Editing a minibinder against the methyltransferase TehB

The target is the putative S-adenosyl-L-methionine-dependent methyltransferase TehB: MILSIPVHFRHTRSTPFWTRETVPQALLTHHNTKQGVYGRLSVMQGAVKYFGFASEHDTTPEMEVVIEAGHFGISPPQYWHRIELLTEDTYFNLDFFADPNEILEGKGIGQVVSS

The starting minibinder is: GEVEIIIEVPNSQNKLFFQFARKFQKKYPKFAELVMRLFMLGNMADGKPFKVSKKDQKELESPDFKKIAKKFLKLLKKYFEEKGKKVNFKLIEN

Predicted starting complex, target first:
Amino acid sequence: MILSIPVHFRHTRSTPFWTRETVPQALLTHHNTKQGVYGRLSVMQGAVKYFGFASEHDTTPEMEVVIEAGHFGISPPQYWHRIELLTEDTYFNLDFFADPNEILEGKGIGQVVSS
Amino acid sequence: GEVEIIIEVPNSQNKLFFQFARKFQKKYPKFAELVMRLFMLGNMADGKPFKVSKKDQKELESPDFKKIAKKFLKLLKKYFEEKGKKVNFKLIEN
């Protein structure tokens, strides 16, 4: 199954590019995006292993994929996941996408949001 | 007033593009980060024009950035040719 971002969603934010030394620790543990927000992880150098989970508390991933340089992976809204940087020279960033026609409230790791 | 960046690289060669951009980043870090980000956003547009943010567009229109972009594209082409590959690219101002 090919995972894609709906065509009417718009890019809302880019993160800085990260290395093993600068990657936020939160990405290396279970986390997710807010409701209605897709994430895209783009690898410029090296490789990132992506682990998807059925819930915040599952320790056994339901899916795993390696994202190599020049490619990207998609995280659907609220999907629990984490990553590993597979090489010393791994260099990547995140981009986020949301539907501009909806007012969206969501939560990530350690935050509760309601409208 | 929009700026369009067109870089036509076969998907199998995205890695080579980023290898060059990372080398270029050592001298021009702000430019390289911008172009790498825009390259990946353009890949999502699947060859269709996409709108560059007002902040990014303003930075791309600066005289220093245009000068650096021309140098980047010239050296990128040379880098691909040294590897026996072809690349097509333009920086388009609307």
């Amino acid at each position: 199954m090919i995972l894609s971002i709906p065509v009417h969603f718009r890019h809302t934010r880019s993160t800085p590019f990260w290395t093993r030394e600068t990657v936020p620790q939160a990405l290396l543990t279970h986390h997710n995006t807010k409701q209605g927000v897709y994430g895209r992880l783009s690898v410029m150098q090296g490789a990132v292993k992506y682990f998807g989970f059925a819930s915040e508390h599952d320790t056994t991933p339901e899916m795993e994929v390696v994202i190599e340089a020049g490619h990207f992976g998609i995280s659907p809204p609220q999907y629990w996941h984490r990553i590993e940087l597979l090489t010393e020279d791994t260099y990547f960033n995140l981009d986020f996408f949301a539907d501009p026609n909806e007012i969206l409230e969501g939560k990530g790791i350690g935050q509760v949001v309601s409208s | 007033g929009e700026v369009e960046i067109i870089i036509e690289v076969p998907n199998s060669q995205n890695k080579l593009f980023f290898q060059f951009a990372r080398k270029f980043q050592k001298k021009y870090p702000k430019f390289a980060e911008l172009v790498m980000r825009l390259f990946m956003l353009g890949n999502m547009a699947d060859g269709k024009p996409f709108k560059v943010s007002k902040k990014d567009q303003k930075e791309l229109e600066s005289p220093d950035f245009k000068k650096i972009a021309k140098k980047f594209l010239k050296l990128l082409k040379k880098y691909f040719e040294e590897k026996g590959k072809k690349v097509n690219f333009k920086l388009i101002e609307n």

All structures and binding effects here are computed, and none is a laboratory measurement.

What does M40→E, in the binder's second helix, do to the starting design? The mutant scores far below it. Methionine lies against target S42 and F72, with a backbone hydrogen bond to target R40, whereas the glutamate version cannot be placed reliably. Burying a charge there is probably costly. The start remains the template, the best design so far, on which each mutant is built.

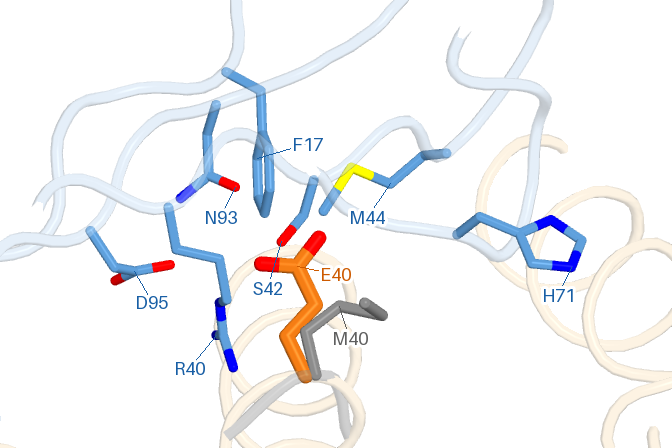
M40→E overlaid on the template's pose near target R40, S42 and M44, with the old side chain gray, the new orange and target residues blue. In every panel, a dashed line is a polar contact in that particular model; some don't hold up in repeat predictions, and the text doesn't count them.

How does F18→Y, in the first helix, fare? It is a better predicted binder and becomes the template. Both rings touch target M44 and G70, but the binder shifts. Its R37, M40 and M44 gain contacts with target F17, N93 and H11, respectively, while its M40 loses target R40 and F72 and its L41 slips away from target H11. The gain may reflect this rearrangement, since the hydroxyl shows no hydrogen bond to the target.

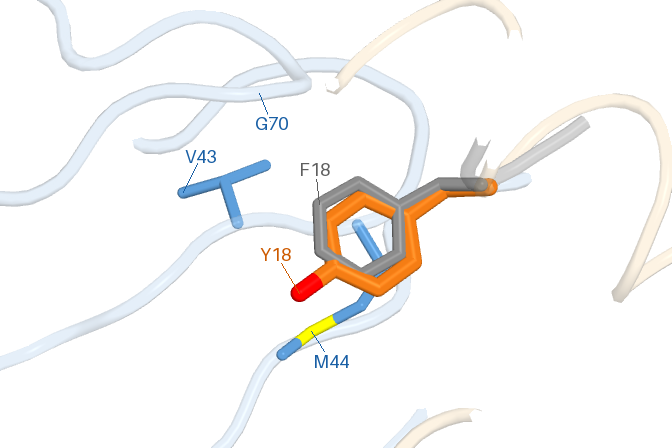
F18→Y beside target V43, M44 and G70.

What if the first helix takes K15→N and R22→H together? The calculation strongly disfavors the pair. In the template, K15 touches target A69, and R22 hydrogen-bonds to target Q45 and lies against target Y91. Shorter side chains may not span those gaps, but the mutant's placement is uncertain and neither edit can be blamed alone.

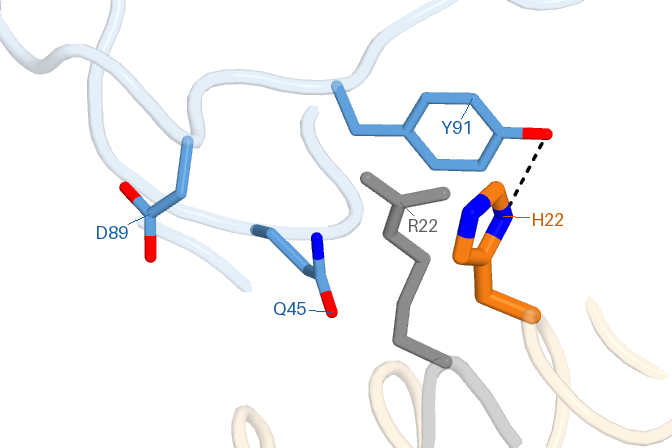
R22→H near target Q45, D89 and Y91.

How does R37→W affect the design? It gives a much poorer predicted binder. This second-helix arginine rests on target F17. Tryptophan could in principle stack on that ring, yet no dependable complex emerges, perhaps because the rigid indole cannot fit where a flexible chain does.

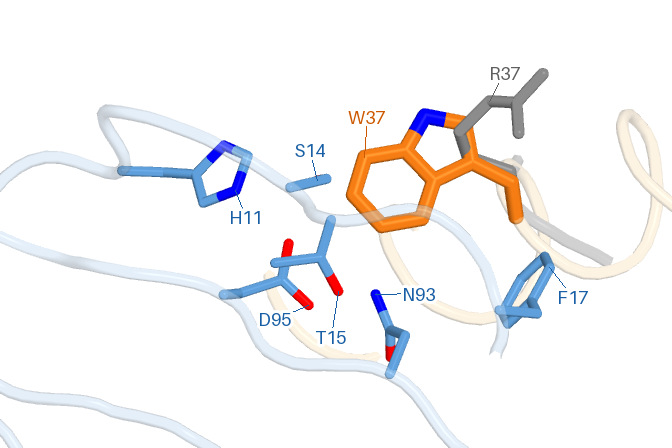
R37→W overlaid on the template's pose near target S14, F17 and N93.

What comes of reversing a second-helix charge with E33→R? The result scores far below the template. E33 also contacts target F17, and no clear binding mode survives its replacement. That contact does not explain a preference for acid, though repulsion from binder R37, one turn away, might.

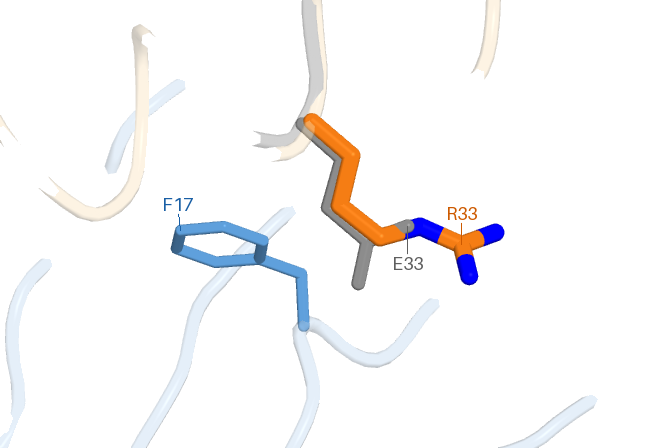
E33→R overlaid on the template's pose beside target F17.

Does R37→Y behave differently from the tryptophan edit? No, it too is strongly disfavored by the calculation. Arginine's contact with target F17 gives way to an unresolved complex. Both aromatic results suggest that this position needs arginine's charge or flexibility.

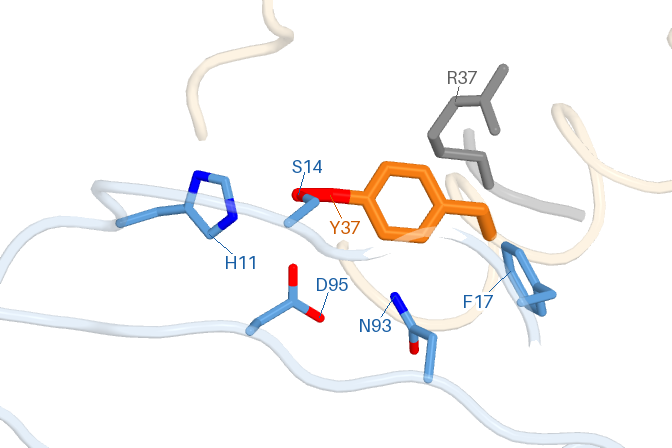
R37→Y near target H11, S14 and F17.

What happens with Y18→V and M40→K, one edit in each helix? This mutant is a far poorer predicted binder. The template's Y18 covers target M44 and G70, and its M40 sits among target S42, M44, N93 and D95. Losing the ring or burying a charge could each explain why the mutant finds no convincing fit.

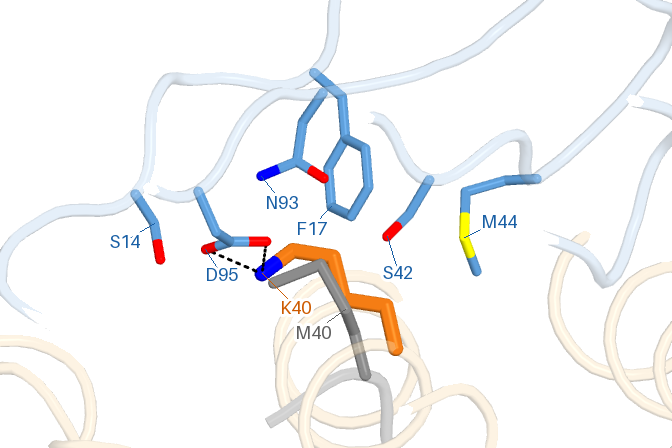
M40→K near target S42, M44, N93 and D95.

How does M40→F, which keeps the position nonpolar, compare? It scores far below the template. Methionine can bend to fit between target S42, M44, N93 and D95, but with phenylalanine the binder's position is uncertain. Hydrophobicity alone seems insufficient, and the ring may be too bulky.

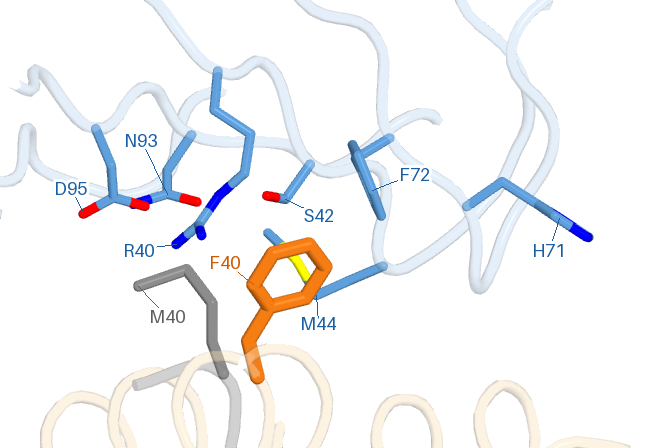
M40→F among target S42, M44, F72 and N93.

What is the effect of combining E33→R with L41→K in the second helix? The calculation heavily disfavors it. Binder E33 meets target F17, while L41 only grazes target H11 and S14, and the mutant has no trustworthy arrangement to compare. E33→R is damaging by itself, so little can be learned about the lysine.

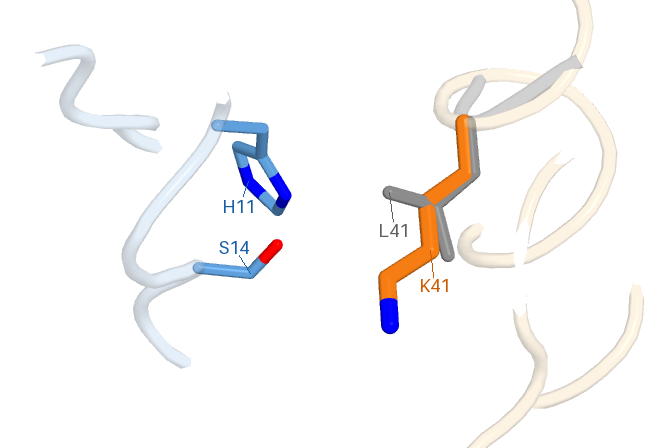
L41→K overlaid on the template's pose beside target H11 and S14.

Where does R22→W leave the design? It is a much poorer predicted binder. Arginine lies along target Q45 and Y91 and hydrogen-bonds to the former. Tryptophan probably cannot reproduce that slender reach and polar tip, and the complex becomes poorly defined.

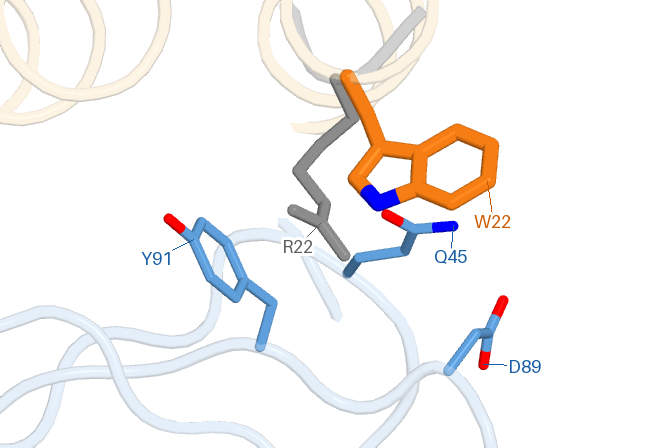
R22→W overlaid on the template's pose near target Q45, D89 and Y91.

What follows from Y18→F together with Q25→E, both in the first helix? The pair scores far below the template. Binder Y18 touches target M44 and G70, and Q25 hydrogen-bonds to target Y91, but the mutant cannot be positioned with confidence. Since the starting design accommodates F18, suspicion falls on glutamate, which adds charge and removes a hydrogen-bond donor, although it is not tested alone.

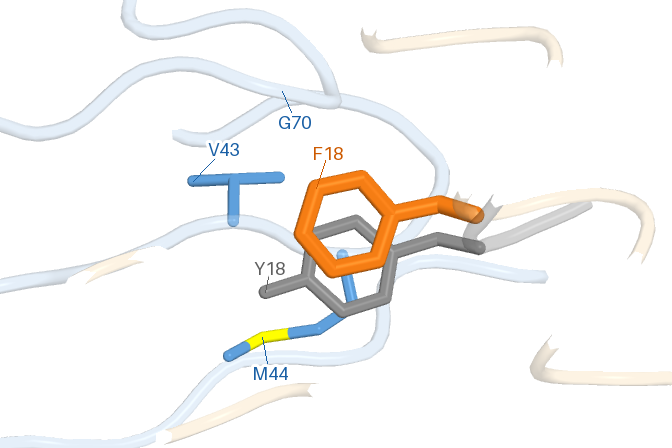
Y18→F beside target V43, M44 and G70.

How does the smaller, branched side chain of M40→T fare? It is favored by the calculation, and this mutant becomes the template. Threonine keeps the contact with target M44 and gives up target S42, N93 and D95. Binder L41 takes over from binder M44 against target H11, and R22 lies less closely along target Q45. A compact, neutral residue may let the helix settle more comfortably.

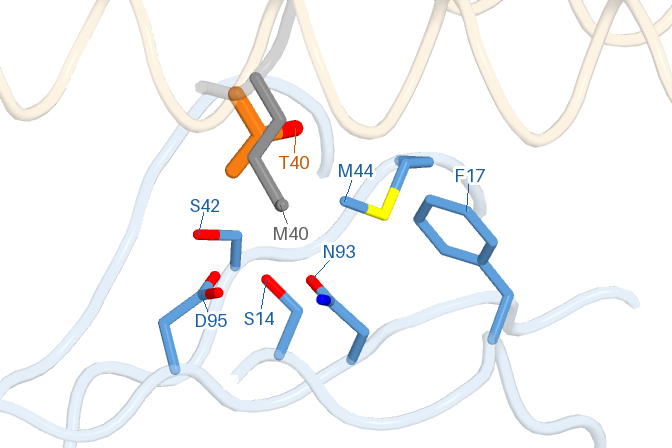
M40→T near target S42, M44, N93 and D95.

What does the charge reversal R22→E do? It yields a poorer predicted binder. Glutamate touches target Q45 and Y91, and binder L41 gains target D95, but the hydrogen bond to Q45 disappears. Losing that bond, or bringing an acid near target D89, may account for the decline.

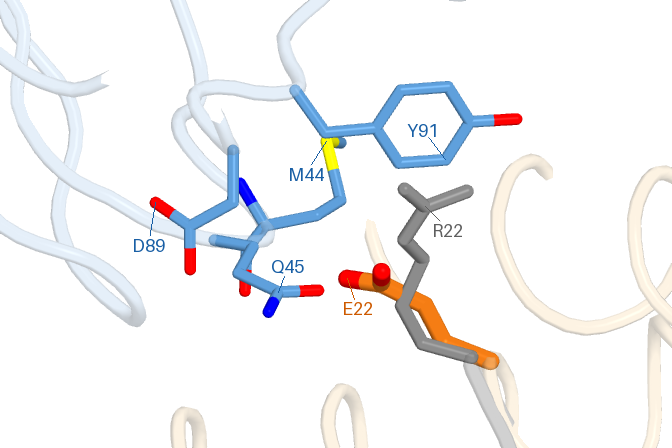
R22→E near target Q45, D89 and Y91.

What if N14→Y in the first helix accompanies T40→D? The mutant falls far below the template. N14 hydrogen-bonds to the backbone of target G70 and T40 touches target M44, and no reliable interface replaces these contacts. Aspartate echoes the earlier trouble with glutamate at binder position 40, but the bulky tyrosine could also be responsible.

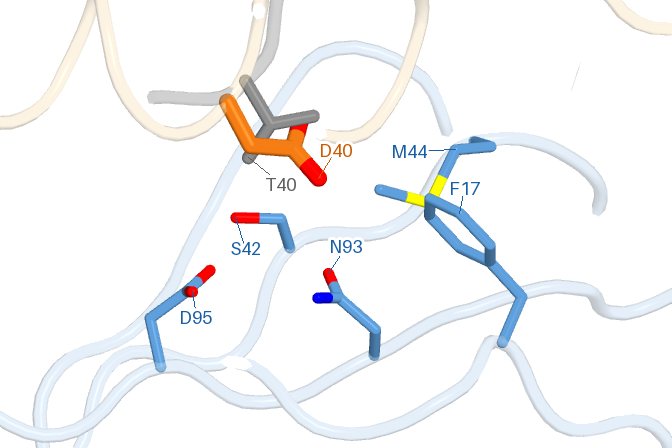
T40→D overlaid on the template's pose near target S42, M44 and D95.

How does Y18→F fare alongside K90→E, in the binder's third strand? This mutant is a far better predicted binder, and both edits enter the template. F18 keeps the contacts with target M44 and G70, while neither residue at position 90 steadily touches the target. The backbone of binder T40 gains a hydrogen bond to target R40, L41 reaches target D95, and binder M44 trades target R40 and F97 for S42. Phenylalanine may suit the threonine-containing interface, or E90 may help through overall charge, but their shares cannot be separated.

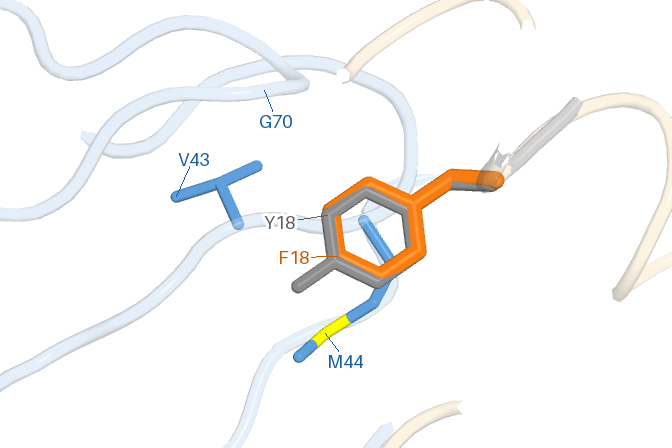
Y18→F with target V43, M44 and G70.

What results from two nonpolar replacements, N14→L and E33→V? They are strongly disfavored by the calculation. Leucine's side chain cannot make asparagine's hydrogen bond to target G70, and valine may be too short to reach target F17 as glutamate does. Either could explain the lack of a well-defined complex.

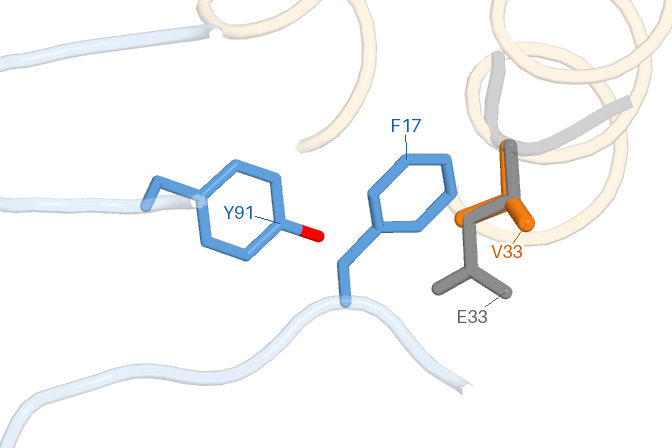
E33→V overlaid on the template's pose near target F17 and Y91.

How does the binder respond to Q25→L with M44→S? It scores far below the template. Leucine cannot keep the hydrogen bond to target Y91, and serine offers little of the surface that binder M44 lays against target S42, G70, H71 and F72. The mutant's placement is doubtful, and both losses may contribute.

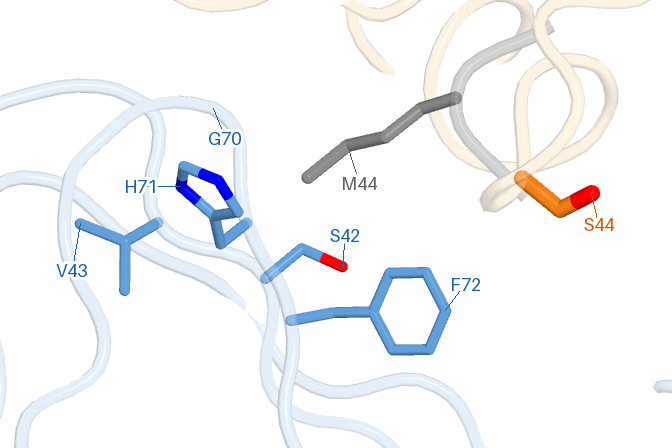
Binder M44→S overlaid on the template's pose near target S42, G70, H71 and F72.

The best design carries M40→T and K90→E, has phenylalanine back at position 18, and scores far above the start: GEVEIIIEVPNSQNKLFFQFARKFQKKYPKFAELVMRLFTLGNMADGKPFKVSKKDQKELESPDFKKIAKKFLKLLKKYFEEKGKKVNFELIEN

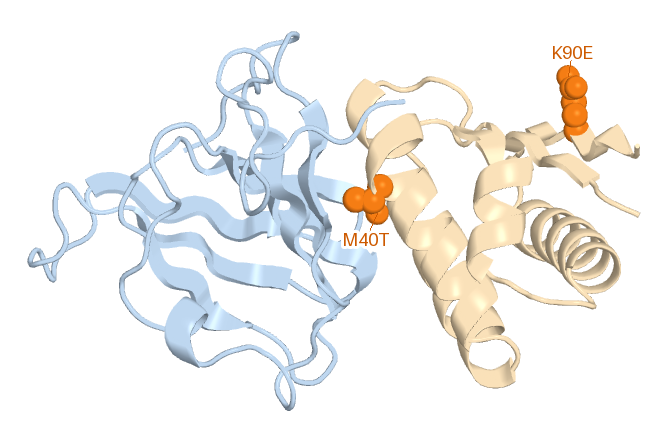
The final complex, with the target pale blue, the binder pale orange and the side chains that differ from the start as orange spheres.

The predictions favor a binder that lays two helices across TehB's strands and neighboring loops. On the first helix, they favor an aromatic ring at position 18 against target M44 and G70, with N14, R22 and Q25 hydrogen-bonding to target G70, Q45 and Y91. On the second, the best design sets E33 and M36 against target F17, R37 against target S14, L41 against target H11 and D95, and M44 against target S42 and G70 to F72. Position 40 does best with small, neutral threonine.

Single edits argue against glutamate or phenylalanine at binder position 40, aromatics at 37, arginine at 33, and tryptophan or glutamate at 22. The case for keeping binder N14, K15, Q25, L41 and M44 is less certain, resting on their modelled contacts and on paired edits, and M36 is never varied.